The target is a GNAT family N-acetyltransferase from Zooshikella.

Target sequence: MCIRKIIESDWDSIEQIQAQSYYEVEPEDISVLKSKWVVSPCTCKVFEYDGCVLGYLLAHPWAKKAPPKLHEKITVSEKVCSRLYLHDLAVDQHSRGNGVAHRLVEDLLETALAANVQEIMLVSVQLTTPFWSRYGFKKDNNVAICQSYGPSGCLMRKEM

Starting nanobody, numbered sequentially along the chain: QVQLVESGGRLVQTGGSLRLSCAASGDTFSIDIMGWFRQAPGKEREFVAAIDLNDGRTYYADSVAGRFTISRDNAKNTVALQMNSLKPEDTAIYYCAASRLRSNRPGATYWGQGTQVTVSS

Folding the sequences together gives this model.
């Protein structure tokens, strides 16, 4: 079992895993997800076991207070790495119960500490805020979230 | 597609107990967390309790901690909420909810129709 940086050949598996999670919500074009990896390869990882990708995490620097819009590529690198936006975390449906999501989050936190990142932010849904709260993420109700996240999105932030 | 069906809501007296149940059906492989929310008349819907289906961890709102217990039935996508020491302020429509563990996909939460719990003084 291994958490490692994404390589080009992983993207078929990443696309499959994204599609599993969104029966009623349209998945992002894979080129949008790839744009996050291109600008920040060190914060984009897969969980691999026995040659299979079981989950992925995409994060990138983001200087704005509000999260980026869904379905939009990032084409420029944020030069200041004081904040990361956790864009996507997804686990293959056949890997349920193996702790893949927790391990990917722990790897991001270790990477962020090593890089002197000061804050990580993400959008969660209300039901899953307890998962993020165990890692020290707290709701931020003072920042408007783009409509692309829908009405139920919840901005969360963790100070490192 | 996931469908959630709640049951067990009824009128109970203060200090009483009640058990709610929620059964998930459909594509249940897509569910990582299940839980309960409630909405009292004139108030916003609020979190009550959740259980992580992957590792069994449970989470509770402060207002119900120590009184309510969320649990999962064996081999089924069914969760239960055991509600003890009920108070009039627990009166609400209780909604079952289920979601994938994702960071950026609002609207991936499935909701049940709700079940009424009324606690009489």
């Amino acid at each position: 079992m291994c958490i490692r940086k994404i390589i080009e050949s992983d993207w078929d598996s990443i696309e499959q895993i994204q599609a599993q999670s969104y029966y009623e919500v349209e998945p992002e074009d894979i080129s949008v997800l790839k744009s996050k990896w291109v600008v920040s390869p060190c914060t984009c990882k897969v969980f691999e076991y026995d040659g299979c990708v079981l989950g992925y995490l995409l994060a990138h620097p983001w200087a704005k207070k509000a999260p980026p819009k869904l379905h939009e590529k990032i084409t420029v690198s944020e030069k200041v790495c004081s904040r990361l936006y956790l864009h996507d975390l997804a686990v293959d449906q056949h890997s349920r119960g193996n702790g893949v999501a927790h391990r990917l989050v722990e790897d991001l936190l270790e990477t962020a500490l090593a890089a002197n990142v000061q804050e990580i932010m993400l959008v969660s849904v209300q039901l899953t805020t307890p998962f993020w709260s165990r890692y020290g993420f707290k709701k931020d109700n003072n920042v408007a979230i783009c409509q692309s996240y829908g009405p139920s999105g919840c901005l969360m932030r963790k100070e490192m | 597609q996931v469908q959630l069906v709640e049951s067990g809501g009824r009128l109970v007296q203060t200090g009483g107990s009640l058990r709610l149940s929620c059964a998930a059906s459909g594509d249940t492989f897509s569910i990582d967390i299940m839980g309960w929310f409630r909405q009292a008349p004139g108030k916003e819907r609020e979190f009550v309790a959740a259980i992580d289906l992957n590792d069994g961890r449970t989470y509770y709102a402060d207002s119900v901690a120590g009184r309510f217990t969320i649990s999962r039935d064996n081999a089924k996508n069914t969760v239960a909420l055991q509600m003890n020491s009920l108070k009039p302020e627990d009166t609400a429509i209780y909604y079952c909810a289920a979601s994938r563990l994702r960071s950026n996909r609002p609207g991936a939460t499935y909701w049940g129709q709700g079940t009424q719990v009324t606690v009489s003084s």

The structures and binding effects described here are computed predictions, not measurements.

What happens with methionine in place of Arg102 and arginine in place of Pro106, both in the nanobody's CDR3? Arg102 forms a salt bridge with the target's Asp88, while Pro106 rests on target residues Val123, Tyr149 and Gly153. Predicted affinity holds level, so the starting design remains the incumbent, the best so far. Met102 makes only glancing contacts, but Arg106 takes over the salt bridge, which may compensate.

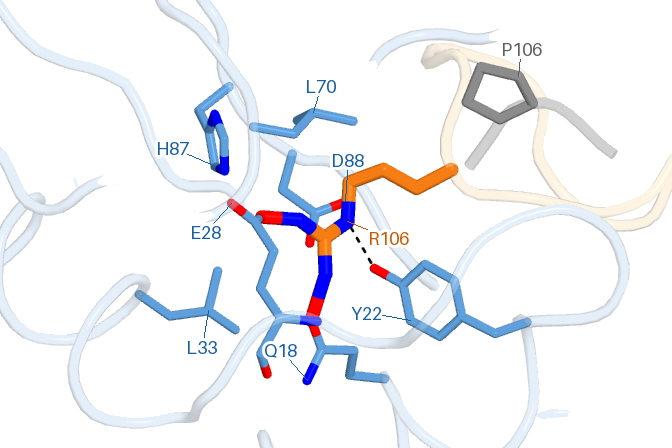
Arginine (orange) in place of Pro106 (gray) near target residues (blue) including Asp88, with the old binder overlaid on the new pose. Dashes in these pictures mark polar contacts in a single prediction; the text counts only contacts that most of the models share.

How does tyrosine fare in place of Leu101? This CDR3 leucine lies against Thr128 and Phe131 on a target helix. The design ranks higher and becomes the incumbent. Tyr101 keeps Phe131 and reaches the target's Leu89 and Ala101, suggesting that the larger ring fills this greasy site more fully.

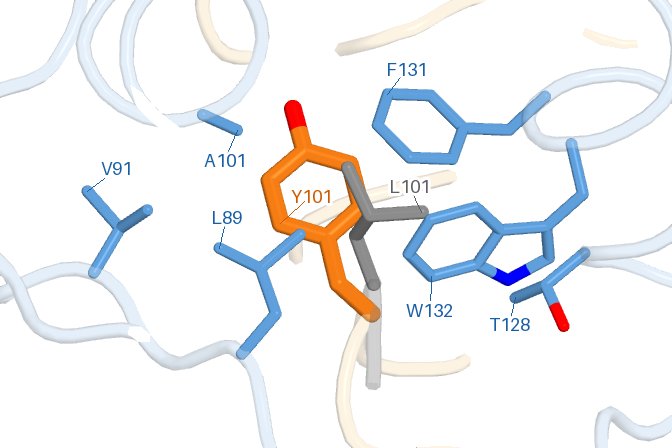
Tyrosine in place of Leu101, with target Leu89, Ala101 and Phe131.

What about leucine in place of Pro106? In the incumbent, the proline touches the target's Val25, Ser148, Tyr149 and Gly150. The ranking hardly moves, and proline stays. Leu106 merely grazes Val25, so the proline's packing seems to contribute little.

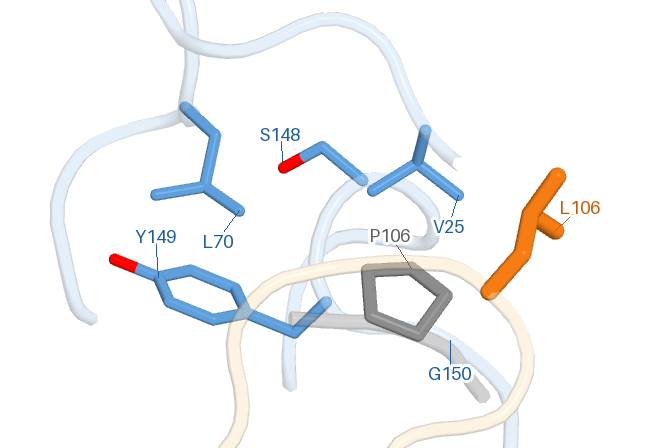
Leucine in place of Pro106, with target Val25 and Tyr149.

What comes of tyrosine in place of both Ile33 and Asn104? Ile33, in CDR1, sits on the target's Leu127, Thr128 and Phe131. Asn104, in CDR3, hydrogen-bonds to the backbone of target His87 and touches Val123 and Tyr149. Predicted affinity decreases sharply. Tyr33 keeps Leu127 and Phe131, while Tyr104 moves onto the target's Leu89 and Trp132, and the nanobody's Tyr101 loses Leu89. The rings may compete for space, though neither change is tested alone.

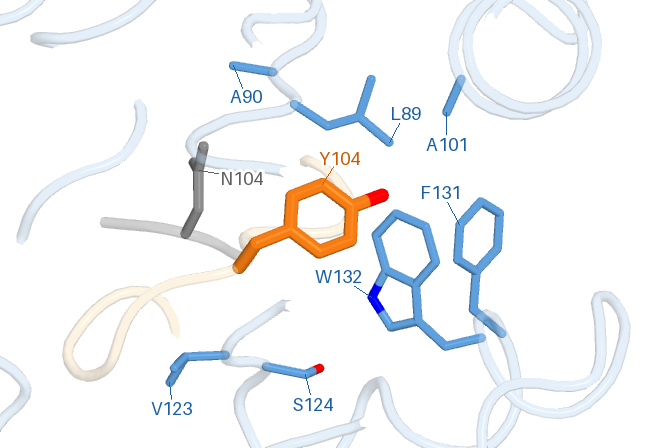
Tyrosine in place of Asn104, with target Leu89 and Trp132 and the old binder overlaid on the new pose.

How does isoleucine do in place of Pro106, beside the target's Val25 and Ser148 to Gly150? It ranks about level with the incumbent and is not kept. Ile106 lies along target Tyr149, Gly150, Ser152 and Gly153. This position appears to accept quite different side chains without rewarding them.

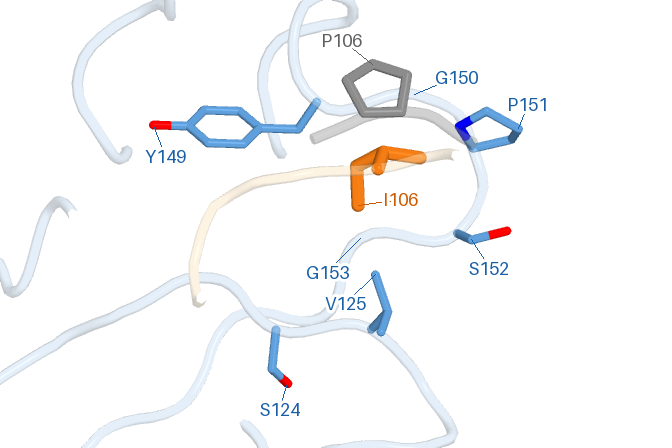
Isoleucine in place of Pro106, with target Tyr149 through Gly153.

What does methionine do in place of Ala108, a CDR3 residue with no consistent target contact? The design ranks far lower, and no reliable bound arrangement emerges. Contacts cannot explain this, but the longer side chain might disturb the loop's fold.

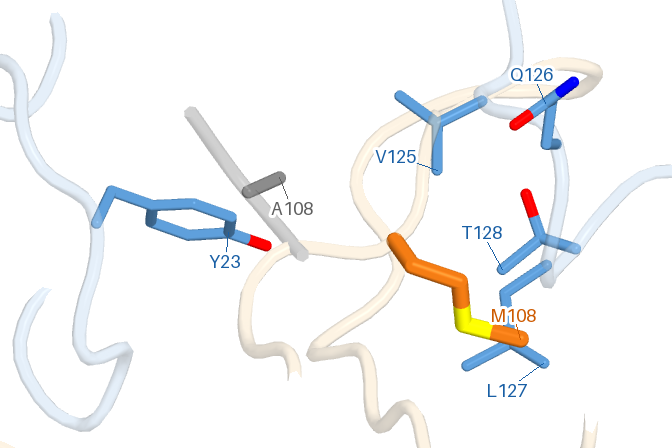
Methionine in place of Ala108, overlaid on the earlier pose near target Val125 and Leu127.

And leucine in place of Gly35, a CDR1 residue that just brushes the target's Leu127? Predicted affinity decreases steeply, and the complex cannot be modelled with confidence. There may simply be no room for a side chain this large.

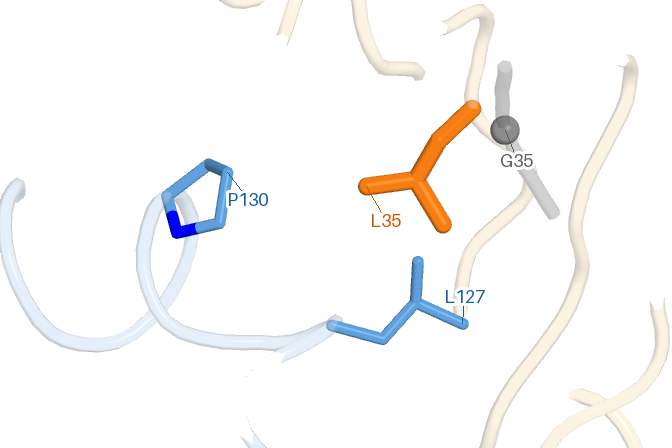
Leucine in place of Gly35, with target Leu127 and Pro130.

What follows from leucine in place of Tyr59 and tyrosine in place of Ala98? Tyr59, in CDR2, lies on the target's Pro130 and Arg134 and hydrogen-bonds to the latter. Ala98, in CDR3, lightly meets target Tyr22 and Leu127. The pair ranks far lower, with its placement on the target uncertain. Removing one ring, crowding in another, or both could be responsible.

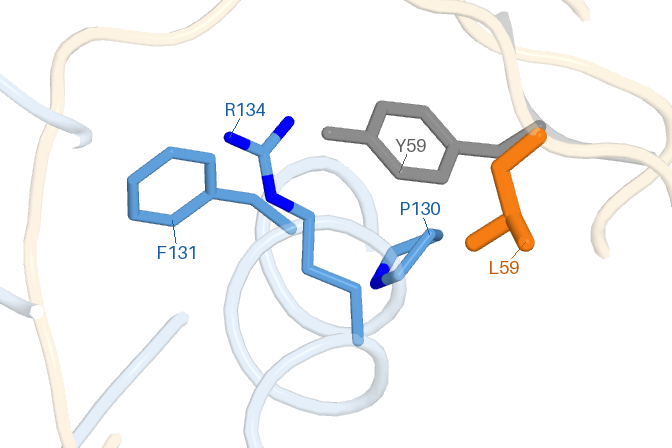
Leucine in place of Tyr59, overlaid on the earlier pose beside target Pro130, Phe131 and Arg134.

How about phenylalanine in place of Arg57, with histidine in place of Tyr101? Arg57, in CDR2, presses against the target's similarly charged Arg134, and Tyr101 contacts target Leu89, Ala101 and Phe131. Predicted affinity is essentially unchanged, and the incumbent stands. Phe57 meets Arg134 without charge repulsion, while His101 shifts to the target's Ser21 and Tyr22. A gain at one position could be masking a loss at the other.

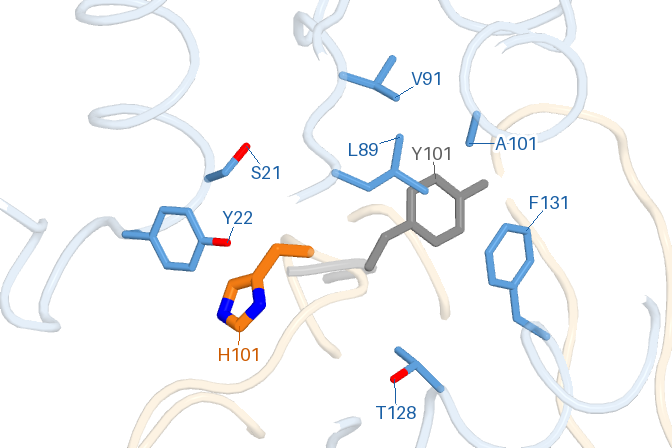
Histidine in place of Tyr101, with target Ser21, Tyr22, Leu89 and Phe131.

Where does glutamine in place of Tyr59 leave the design? The tyrosine spans the target's Pro130 and Arg134, with a hydrogen bond to the arginine. This design ranks lower. Gln59 touches Pro130 and hydrogen-bonds to its backbone but lets go of Arg134. A flexible amide is probably a poor substitute for a broad ring on this helix.

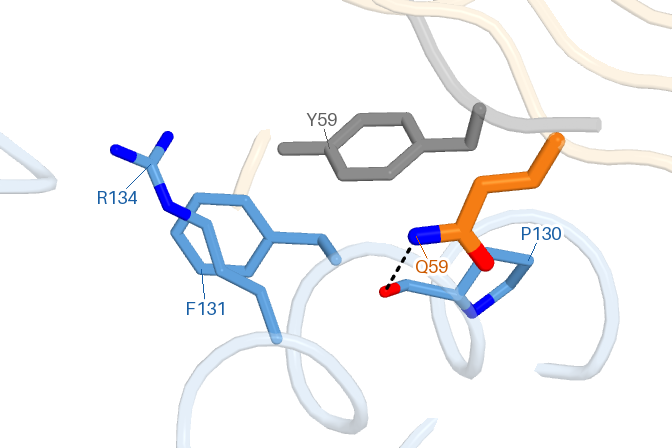
Glutamine in place of Tyr59, with target Pro130, Phe131 and Arg134.

What is the effect of asparagine in place of Ser99 and glycine in place of Arg100, both in CDR3? Ser99 touches the target's Leu127, while Arg100 hydrogen-bonds to target Ser21 and rests on Tyr23. Predicted affinity decreases. Asn99 adds contact with target Thr128, but Gly100 only skims that residue. Losing the arginine's contacts or loosening the loop could explain the drop, although the asparagine may share the blame.

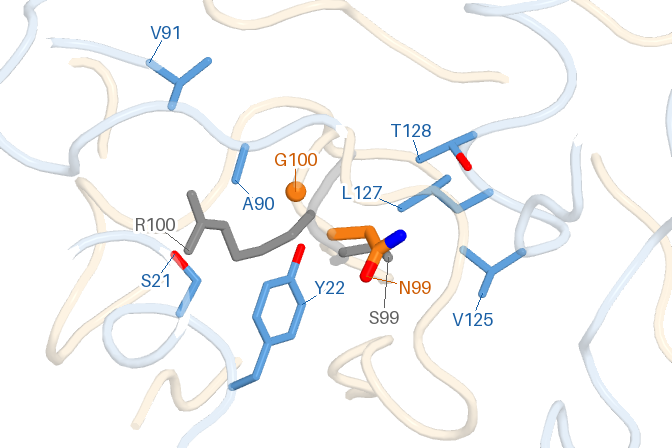
Glycine in place of Arg100 and asparagine in place of Ser99, with target Ser21, Leu127 and Thr128.

What happens with tryptophan in place of Gly107, a CDR3 residue at the fringe of the target's Glu24 and Ser152? The ranking stays about the same, so glycine remains. Trp107 settles on target Val25, but the nanobody's Tyr59 and Asn104 lose hydrogen bonds, perhaps cancelling any benefit.

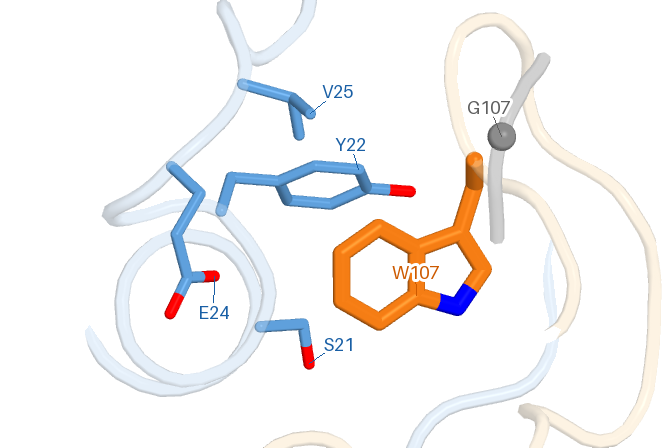
Tryptophan in place of Gly107, with target Glu24 and Val25.

How does leucine fare in place of Arg102? The arginine lies on the target's Asp88 and Leu89, forming a salt bridge with the aspartate. Predicted affinity increases, making this the new incumbent. Leu102 still touches both residues and adds the target's Leu122 and Trp132. Burying a charge is costly, so hydrophobic packing may be worth more here than the salt bridge. The earlier methionine, paired with another change, never packed this closely.

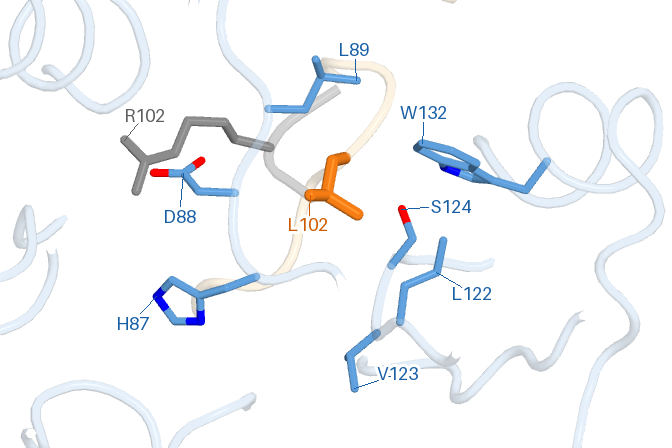
Leucine in place of Arg102, with target Asp88, Leu89, Leu122 and Trp132.

What about threonine in place of Ser30, a CDR1 residue in faint contact with the target's Gln20 and Arg96? The two designs rank alike, and serine stays. Thr30 only brushes Gln20, so its extra methyl group apparently finds little to do.

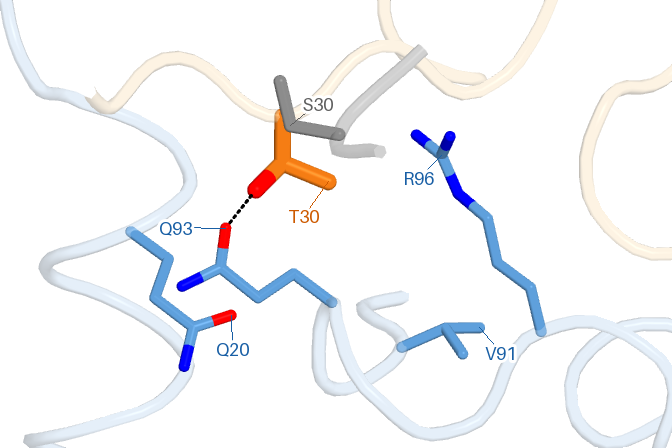
Threonine in place of Ser30, with target Gln20 and Arg96.

What comes of arginine in place of Asn54 and leucine in place of Tyr101? Asn54, in CDR2, hydrogen-bonds to the backbone of target Gly97. Tyr101 touches the target's Ala101 and Phe131 and has backbone hydrogen bonds with Ser124, Thr128 and Trp132. The design ranks far lower. Arg54 touches Gly97 and bonds to target His102, while Leu101 meets Leu89 and Phe131 without the tyrosine's hydrogen bonds. Undoing the earlier gain at 101 probably hurts, but the arginine's share is unknown.

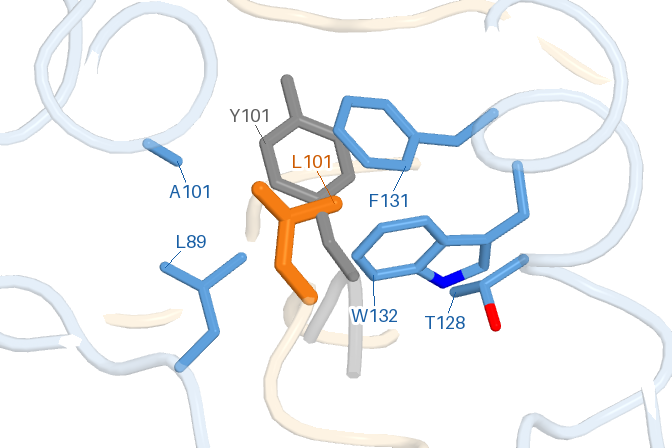
Leucine in place of Tyr101, with target Leu89, Phe131 and Trp132.

How do tyrosine in place of Arg57 and glycine in place of Arg105 fare together? Arg57 sits against the target's positive Arg134. Arg105, in CDR3, hydrogen-bonds to target Gln18, touches Tyr22 and Val25, and forms a salt bridge with Glu28. This design ranks higher, and both changes enter the incumbent. Tyr57 lies on Arg134, while Gly105 has only slight contact with the target's Leu70, Ser148 and Tyr149. Relief of charge repulsion or a more adaptable CDR3 might outweigh the lost contacts, but the two cannot be separated.

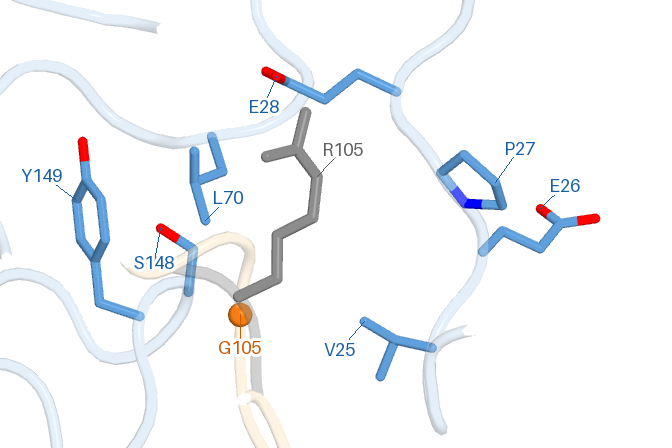
Glycine in place of Arg105, with target Val25, Glu28, Leu70 and Tyr149.

What does valine do in place of Tyr59, which now covers the target's Pro130 and Phe131 and hydrogen-bonds to Arg134? Predicted affinity decreases, and tyrosine stays. Val59 reaches only Pro130. Since other designs lose the Arg134 hydrogen bond without ranking lower, the ring's coverage of the helix may matter more than that bond.

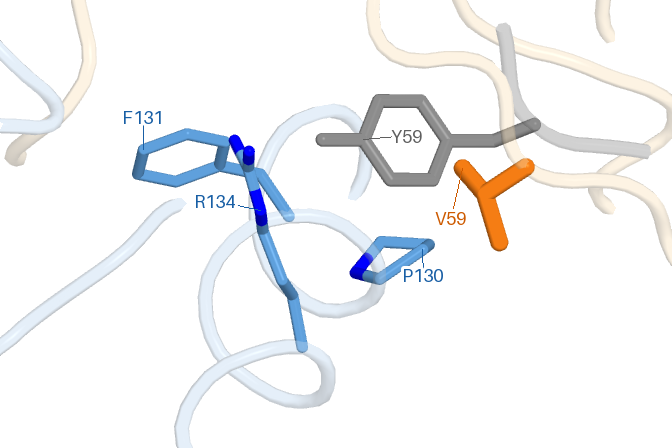
Valine in place of Tyr59, with target Pro130, Phe131 and Arg134.

The best design overall carries Tyr57, Tyr101, Leu102 and Gly105. It ranks far higher than the start, with a confidently modelled interface.

Final sequence: QVQLVESGGRLVQTGGSLRLSCAASGDTFSIDIMGWFRQAPGKEREFVAAIDLNDGYTYYADSVAGRFTISRDNAKNTVALQMNSLKPEDTAIYYCAASRYLSNGPGATYWGQGTQVTVSS

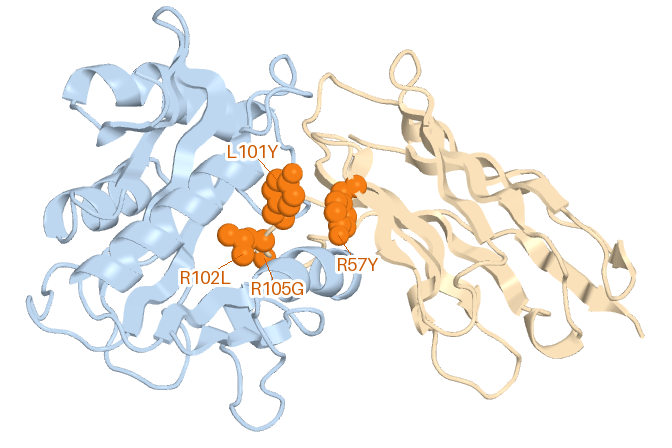
The final complex, with the target pale blue, the nanobody pale orange and the changed side chains as orange spheres.

Against this target, the predictions favor filling the hydrophobic site around its Leu89, Leu122, Phe131 and Trp132. The clearest gains come from the nanobody's Tyr101, a large ring that can also hydrogen-bond, and Leu102, a compact nonpolar side chain preferred over a salt-bridging arginine.

They also favor covering the target helix from Leu127 to Arg134. The nanobody's Ile33, Phe37 and Phe47 supply hydrophobic contact there, and Tyr59 outranks every replacement tried. An uncharged ring at 57 appears to suit the target's Arg134, though its gain comes only alongside Gly105. Nanobody Asn54 and Arg100 make polar contacts with target Gly97 and Ser21 and look worth keeping, on evidence from paired changes.

Nanobody positions 30, 106 and 107 tolerate the substitutions tried without gaining from them. The predictions argue against bulk at 35 and 108 and, less certainly, against large rings at 33, 98 and 104.